# Shaping an antibody against an acyl carrier protein

The target is an acyl carrier protein from Mollicutes, and the binder is an antibody Fv. Nothing here was made or tested in a laboratory: all structures and binding effects are predictions.

Target: MDYTDQIIKELKKQGVKGNLTSNTNLKEVGLDSLDLMDMVVKLEDKFNIMVPDEELENIKTIGDLDKLIIKLKG

Starting design: VH: QVQLQQSGAELARPGASVKLSCKASGYTFTDYYMNWVKQRTGQGLEWIGEIDPEDGITYYNEKFKGKATLTADKSSSTAYMQLSSLTSEDSAVYFCTRFNDLGRSPDSGKQYWGQGTLVTVSA VL: QAVVTQESALTTSPGETVTLTCRSSTGIDIRDARVNWVQEKPDHLFTGLIGGTSNRAPGVPARFSGSLIGDKAALTITGAQTEDEAIYFCALRHRGIRVFGGGTKLTVL

A model of the two together, with the target as the first chain:
Amino acid sequence: MDYTDQIIKELKKQGVKGNLTSNTNLKEVGLDSLDLMDMVVKLEDKFNIMVPDEELENIKTIGDLDKLIIKLKG
Amino acid sequence: QVQLQQSGAELARPGASVKLSCKASGYTFTDYYMNWVKQRTGQGLEWIGEIDPEDGITYYNEKFKGKATLTADKSSSTAYMQLSSLTSEDSAVYFCTRFNDLGRSPDSGKQYWGQGTLVTVSA
Amino acid sequence: QAVVTQESALTTSPGETVTLTCRSSTGIDIRDARVNWVQEKPDHLFTGLIGGTSNRAPGVPARFSGSLIGDKAALTITGAQTEDEAIYFCALRHRGIRVFGGGTKLTVL
């Protein structure tokens, strides 16, 4: 399963601009760690998952977040 | 020219329900969350919750779970909030609003507000 | 549920600098949250001023600035004007939840 399109849609709803791909670095498009935590809360509800805080420390790209969601759904 | 046009004032009896509307124009409705906010007369603001109009998924302030139900109709670009089991504590002005508070976005802090809908609950 | 506290009222004069504050009274560190500031004028005319704690929204006069001062978020108006007479709300955003302060009524005399 691939959640990249849904992550991109969520980023755009948060106000992120530009052409987004799985390689896109989250900090470079304007998300800091606080913004990421807020976005993850919404993704938890959408996917019915729970993301441990320690997992967020390693998230740099959209692709990293996709892999984490796949892992937690699995 | 983003505009959020809300429905007219509601007068209701305790125990009834009301459904408020918020019609969006000047932007792509499904691209942004719609938020709802309560303001009681002479008091501060309370966040009720938000909805993603694209998939209908909602996020509520715990205080308003069971009281408020948010929905959206993509075809009419209209968000709705239903308030159930009304009491006098539900008498307030209710706003639909779009926020942007992304920390590093150049348009962070920009907000769009509807004109508000007065709900009066009277025995 | 977090409680956000603001001064209930402040009075200033044209040309003066005034600082409005916003703090969490429930143990959430304001430094771990995003704070928005919004101005309300009669009849429910809301204008977003500051997002992300310190970002001035497009079109907002440069006299408005947002910052952190110790354990509080602050809205500073440098050189207040009579048109700045309004109610100012802060809103705390933390882990997807928004909490508004009670609002500060600013009088400019």
């Amino acid at each position: 399963m691939d959640y990249t399109d849904q992550i991109i849609k969520e980023l755009k709803k948060q106000g992120v601009k530009g052409n987004l791909t799985s390689n896109t670095n989250l900090k470079e498009v304007g998300l800091d760690s606080l913004d990421l935590m807020d976005m993850v809360v919404k993704l938890e509800d959408k996917f019915n998952i729970m993301v441990p805080d320690e997992e967020l420390e390693n998230i740099k790209t959209i692709g990293d977040l996709d892999k984490l969601i796949i892992k937690l759904k699995g | 020219q983003v505009q959020l046009q809300q429905s007219g004032a509601e007068l209701a009896r305790p125990g009834a329900s009301v459904k408020l509307s918020c019609k969006a124009s000047g932007y792509t409705f499904t691209d942004y969350y719609m938020n709802w906010v309560k303001q009681r007369t002479g008091q501060g603001l309370e966040w009720i919750g938000e909805i993603d109009p694209e998939d209908g998924i909602t996020y509520y302030n715990e205080k308003f779970k069971g009281k408020a139900t948010l929905t959206a109709d993509k075809s009419s670009s209209t968000a709705y909030m239903q308030l159930s089991s009304l009491t006098s504590e539900d008498s307030a002005v209710y706003f639909c609003t779009r926020f942007n508070d992304l920390g590093r976005s150049p348009d962070s802090g920009k907000q769009y507000w509807g004109q508000g809908t007065l709900v009066t609950v009277s025995a | 549920q977090a409680v956000v506290t603001q001064e209930s009222a402040l009075t200033t004069s044209p040309g003066e600098t005034v600082t409005l504050t916003c703090r969490s009274s429930t143990g959430i560190d304001i430094r771990d949250a995003r704070v928005n500031w919004v101005q309300e004028k009669p009849d429910h005319l809301f204008t977003g001023l500051i997002g992300g704690t310190s970002n001035r929204a497009p079109g907002v006069p440069a006299r408005f600035s947002g910052s952190l001062i110790g354990d509080k978020a602050a809205l500073t108006i440098t050189g207040a004007q009579t048109e700045d007479e309004a109610i100012y709300f802060c809103a705390l955003r933390h882990r997807g939840i928004r909490v508004f302060g009670g609002g500060t009524k600013l009088t400019v005399l």

Numbering runs sequentially along each chain. Binder residues are marked HC (heavy chain) or LC (light chain); unmarked residues belong to the target.

The starting design sits across a charged, largely helical surface. Acidic residues in HC CDR2 pair with K9, K13, K42 and K46, while LC arginines meet D32, D35 and D38. HC CDR3 lies against the loops around G15 and G30. Each candidate modifies the working design, the best so far, and is compared with it.

## HC I57Y + LC G96Y

HC I57 rests on K46, and the LC G96 backbone hydrogen-bonds to D38. What do tyrosines do here?

Result: Predicted affinity is higher, and both replacements enter the working design. HC Y57 keeps K46 and hydrogen-bonds to D45, while LC Y96 lies against V41 and K42. The rings probably help by covering exposed hydrocarbon.

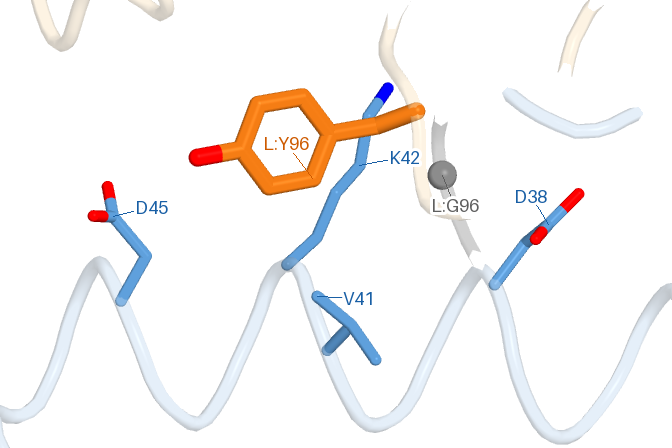
LC G96Y beside D38, V41, K42 and D45, with the old side chain gray, the new orange and target residues blue. Throughout, dashed lines are the polar contacts of just the one model drawn; the discussion ignores those that don't recur across predictions.

## HC Y57I + HC R104D + LC R93T

HC Y57 contacts D45 and K46, HC R104 lies against G30 and D32, and LC R93 grazes D38. How does this trio fare?

Result: The predicted effect is strongly negative. HC I57 cannot hydrogen-bond to D45, and HC D104 retains only G30. Removing positive charge near target aspartates may add to the cost.

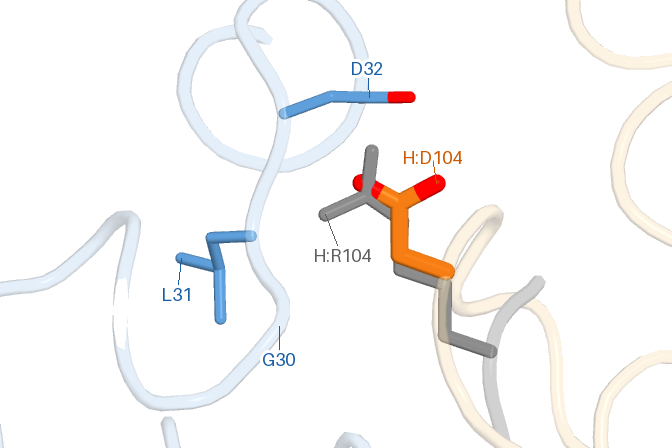
HC R104D near G30, L31 and D32.

## HC D52Y + LC A33Y

HC D52 forms a salt bridge with K13, and LC A33 brushes L34. Do rings suit these sites?

Result: Predicted affinity is much lower. HC Y52 touches K13 without pairing with its charge, and HC T30 and HC E54 lose their bonds to that residue. LC Y33 adds little contact. Disruption around K13 is the likely cause.

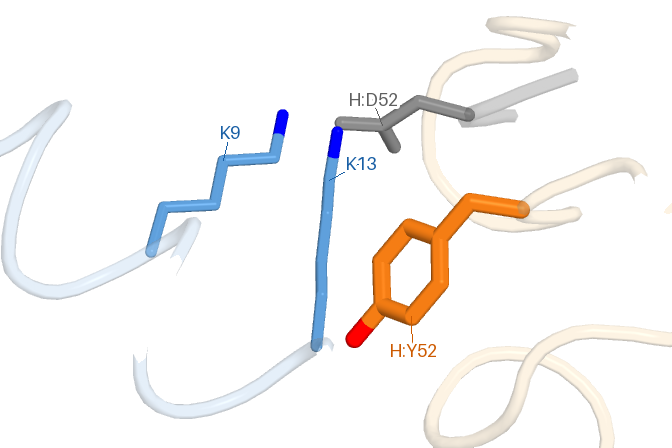
HC D52Y near K9 and K13.

## HC Y57I + HC R104A + LC Y96G

The tyrosines cover V41, K42, D45 and K46, while HC R104 touches G30 and D32. What happens with smaller residues?

Result: Predicted affinity is lower. LC G96 regains its backbone bond to D38, but the tyrosine packing on V41 and K42 and the D45 hydrogen bond vanish, probably outweighing it. HC A104 loses D32.

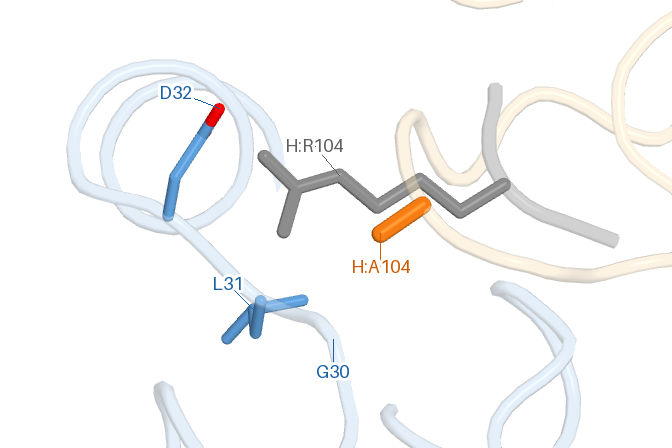
HC R104A near G30, L31 and D32.

## HC E50T + LC R34K

HC E50 pairs with K42; LC R34 pairs with D32 and leans on L34. Can threonine and lysine stand in?

Result: The predicted effect is negative. LC K34 keeps those partners and adds D35, whereas HC T50 makes no lasting contact. The missing K42 salt bridge is the likelier culprit.

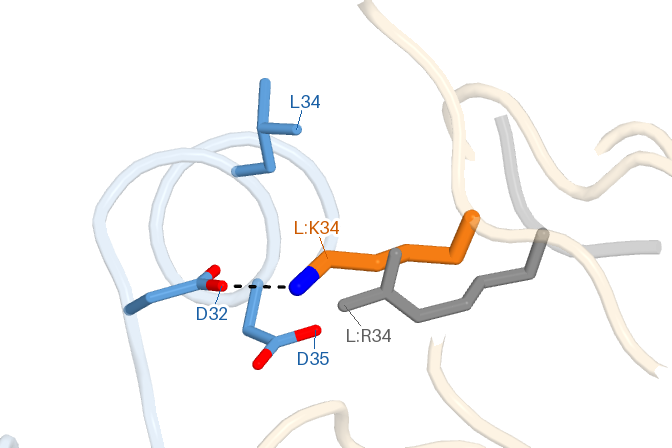
LC R34K beside D32, L34 and D35.

## HC Y32K + HC Y59Q

HC Y32 skims K13. HC Y59 lies on K42 and D45 and hydrogen-bonds to the K42 backbone. How do flexible polar residues compare?

Result: This candidate has lower predicted affinity. HC K32 gains K13 packing and a bond to the K12 backbone, and HC Q59 bonds to D45. These apparently cannot replace the ring's hold on K42.

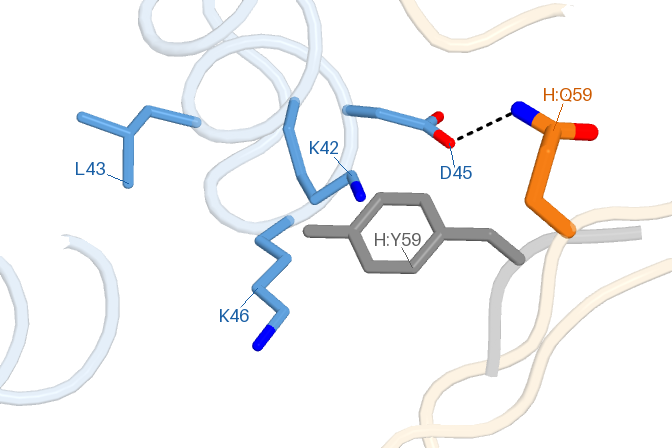
HC Y59Q near K42, D45 and K46.

## HC Y57S + HC L102Y + LC Y96G

HC L102 touches Q14 and D35, while the tyrosines sit along V41 to K46. What if aromatic bulk moves to HC CDR3?

Result: Predicted affinity is lower. HC Y102 additionally reaches G15, V16 and L31, but HC S57 scarcely meets K46, and LC G96 leaves V41 and K42. Those losses could mask any benefit from the new ring.

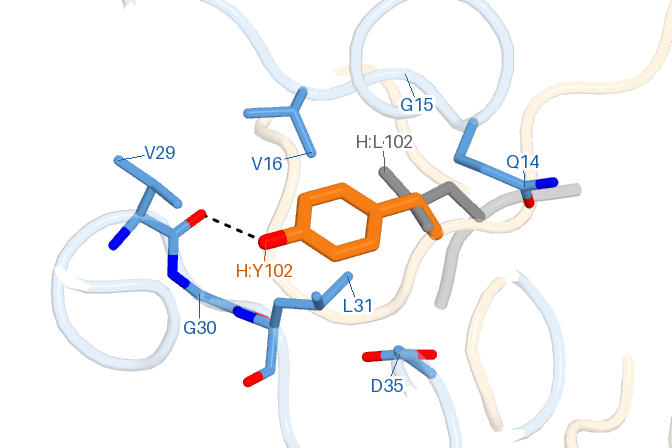
HC L102Y among Q14, G15, V16, L31 and D35.

## HC Y32V + LC D32E

HC Y32 only grazes K13, as LC D32 does L34. Do these replacements matter?

Result: Predicted affinity is essentially unchanged, and the working design stays. Both new residues remain marginal contacts, which probably explains the tolerance.

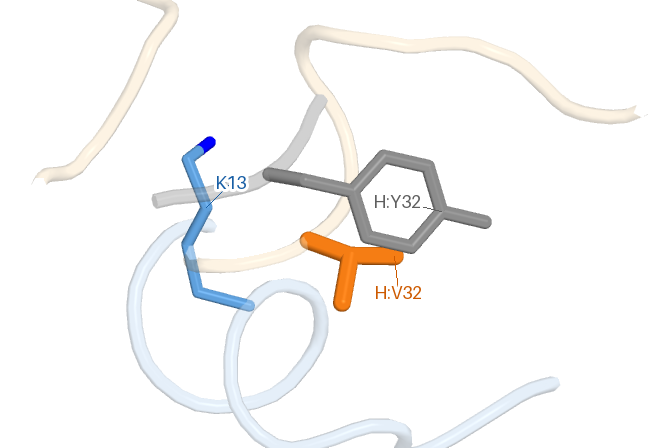
HC Y32V near K13.

## HC D55N + LC Y96T

HC D55 forms a salt bridge with K46, and LC Y96 covers V41 and K42. Will small neutral residues serve?

Result: The predicted effect is negative. HC N55 loses the charge pair, LC T96 makes only glancing contacts, and HC Y57 releases D45. Either replacement could be responsible.

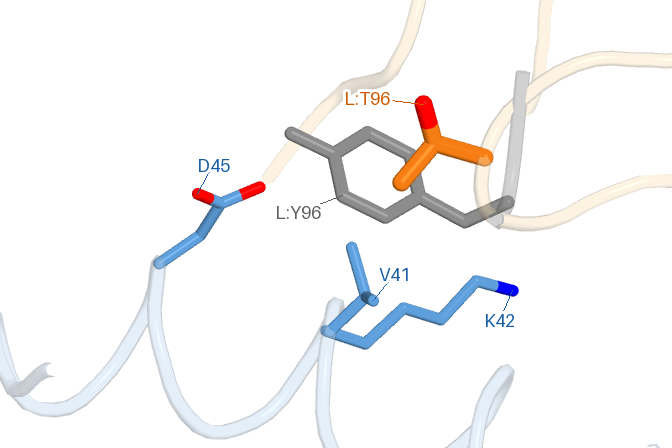
LC Y96T near V41, K42 and D45.

## HC E54D + HC S108N + LC R31G

HC E54 pairs with K9 and K13, HC S108 has no regular partner, and LC R31 brushes L34. What follows from changing them together?

Result: Predicted affinity is higher, and all three carry forward. HC D54 keeps K9 but gives up K13, while HC D52 gains a K9 salt bridge. The other replacements add no contacts. The shorter acid may fit the lysine cluster better, but the source of the gain is uncertain.

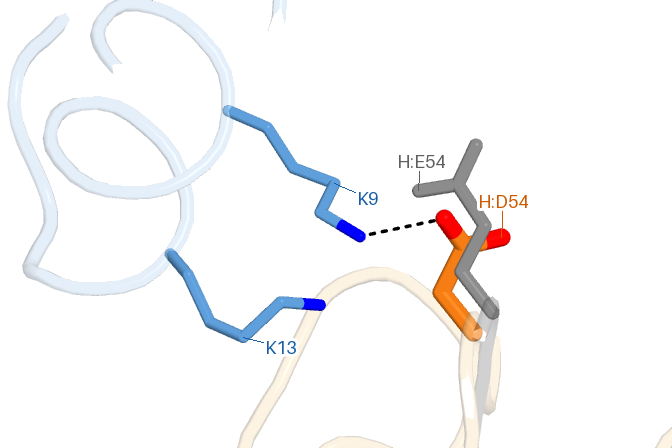
HC E54D near K9 and K13.

## HC Y33K + LC Y96F

HC Y33 hydrogen-bonds to E10 and nestles against K13 and K42. LC Y96 covers V41 and K42 and now bonds to D45. Are these tyrosines replaceable?

Result: The predicted effect is strongly negative, and modelling finds no reliable binding arrangement. A lysine among target lysines could be repelled, and phenylalanine lacks the hydroxyl for D45, but both explanations are tentative.

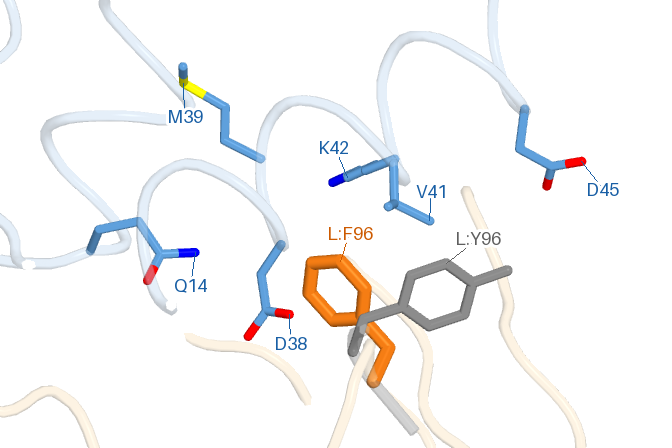
LC Y96F near D38, V41, K42 and D45.

## HC Y59H + LC A33G

HC Y59 holds K42 and D45, while LC A33 skims L34. What does trimming them do?

Result: Predicted affinity is far lower. HC H59 still touches K42 but loses the backbone bond and D45; LC G33 loses contact. As with glutamine, the shorter reach at HC 59 may be to blame.

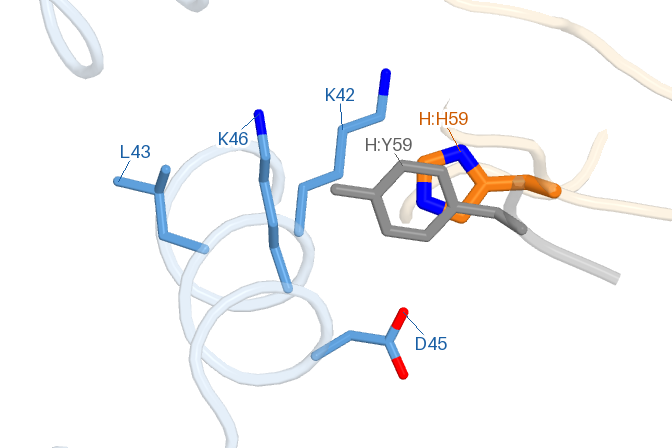
HC Y59H near K42, D45 and K46.

## HC F99G + LC D32L

HC F99 makes no consistent target contact, and LC D32 is at the fringe of L34. How do glycine and leucine fare?

Result: The predicted effect is positive, and both join the working design. LC L32 settles against L34, a hydrophobic match that neither aspartate nor glutamate offers. HC G99 makes no contact but may let its loop shift, since HC R104 gains G15 and a D35 salt bridge.

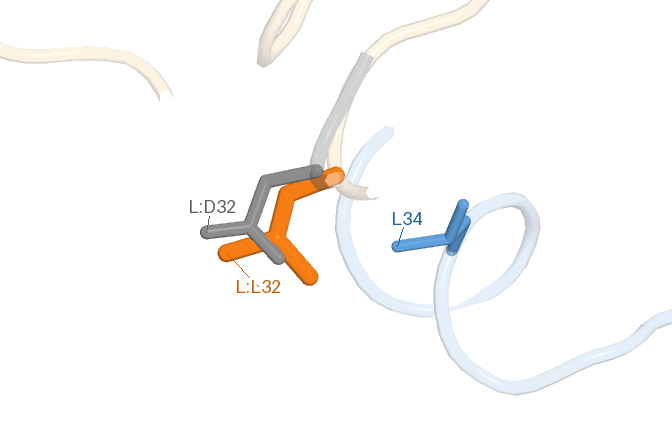
LC D32L beside L34.

## HC Y57I + LC Y96S

Both tyrosines hydrogen-bond to D45 and together cover V41, K42 and K46; LC Y96 also bonds to D38 through its backbone. Does the present interface need them?

Result: Predicted affinity is much lower. HC I57 keeps only K46, and LC S96 hardly reaches V41. Salt bridges to K9 also disappear, suggesting the rings help position the wider interface.

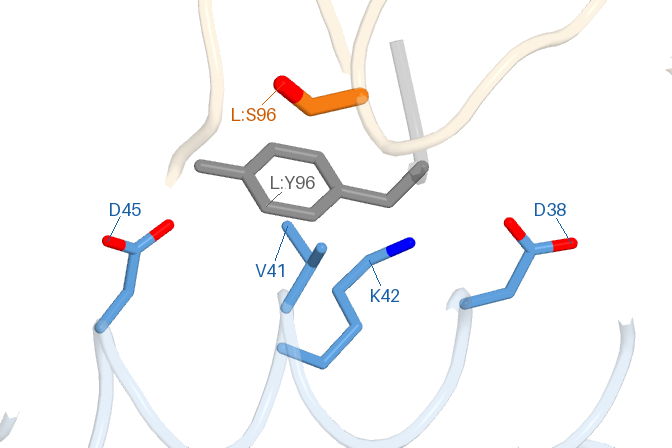
LC Y96S near D38, V41, K42 and D45.

## HC D55T + HC Y59H + LC Y96V

HC D55 pairs with K9 and K46, while the tyrosines share K42 and D45. Can more compact residues cover this area?

Result: The predicted effect is strongly negative. HC T55 and HC H59 have no stable contacts, and LC V96 just brushes V41. Lost charge pairing and lost packing probably compound each other.

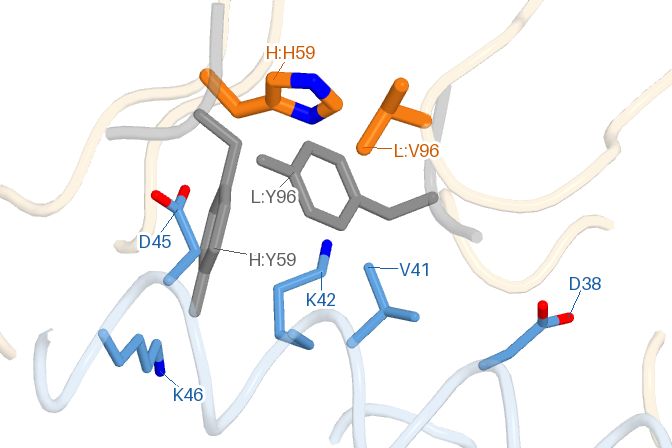
LC Y96V and HC Y59H near V41, K42, D45 and K46.

## What the target wants from a binder

The best design carries HC E54D + HC I57Y + HC F99G + HC S108N + LC R31G + LC D32L + LC G96Y. Its predicted affinity is far higher than the starting design's, and its interface is modelled with confidence.

Final design: VH: QVQLQQSGAELARPGASVKLSCKASGYTFTDYYMNWVKQRTGQGLEWIGEIDPDDGYTYYNEKFKGKATLTADKSSSTAYMQLSSLTSEDSAVYFCTRGNDLGRSPDNGKQYWGQGTLVTVSA VL: QAVVTQESALTTSPGETVTLTCRSSTGIDIGLARVNWVQEKPDHLFTGLIGGTSNRAPGVPARFSGSLIGDKAALTITGAQTEDEAIYFCALRHRYIRVFGGGTKLTVL

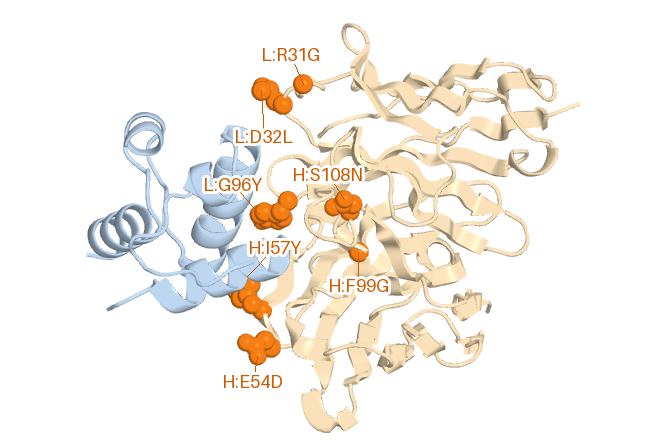
The final complex, with the target pale blue, the binder pale orange and side chains that differ from the start as orange spheres.

Replacements always came in groups, so individual credit is inferred. The predictions favor tyrosines at HC 57, HC 59 and LC 96, combining packing and hydrogen bonds along V41 to K46, and at HC 33, between E10, K13 and K42.

They also favor complementary charges: acids at HC 50, 52, 54 and 55 for the target's lysines, and positive residues at HC 104, LC 34 and LC 93 for D32, D35 and D38. Leucine at LC 32 appears to suit L34.

By the same predictions, avoid shrinking those tyrosines, neutralizing the HC CDR2 acids, or putting like charges face to face.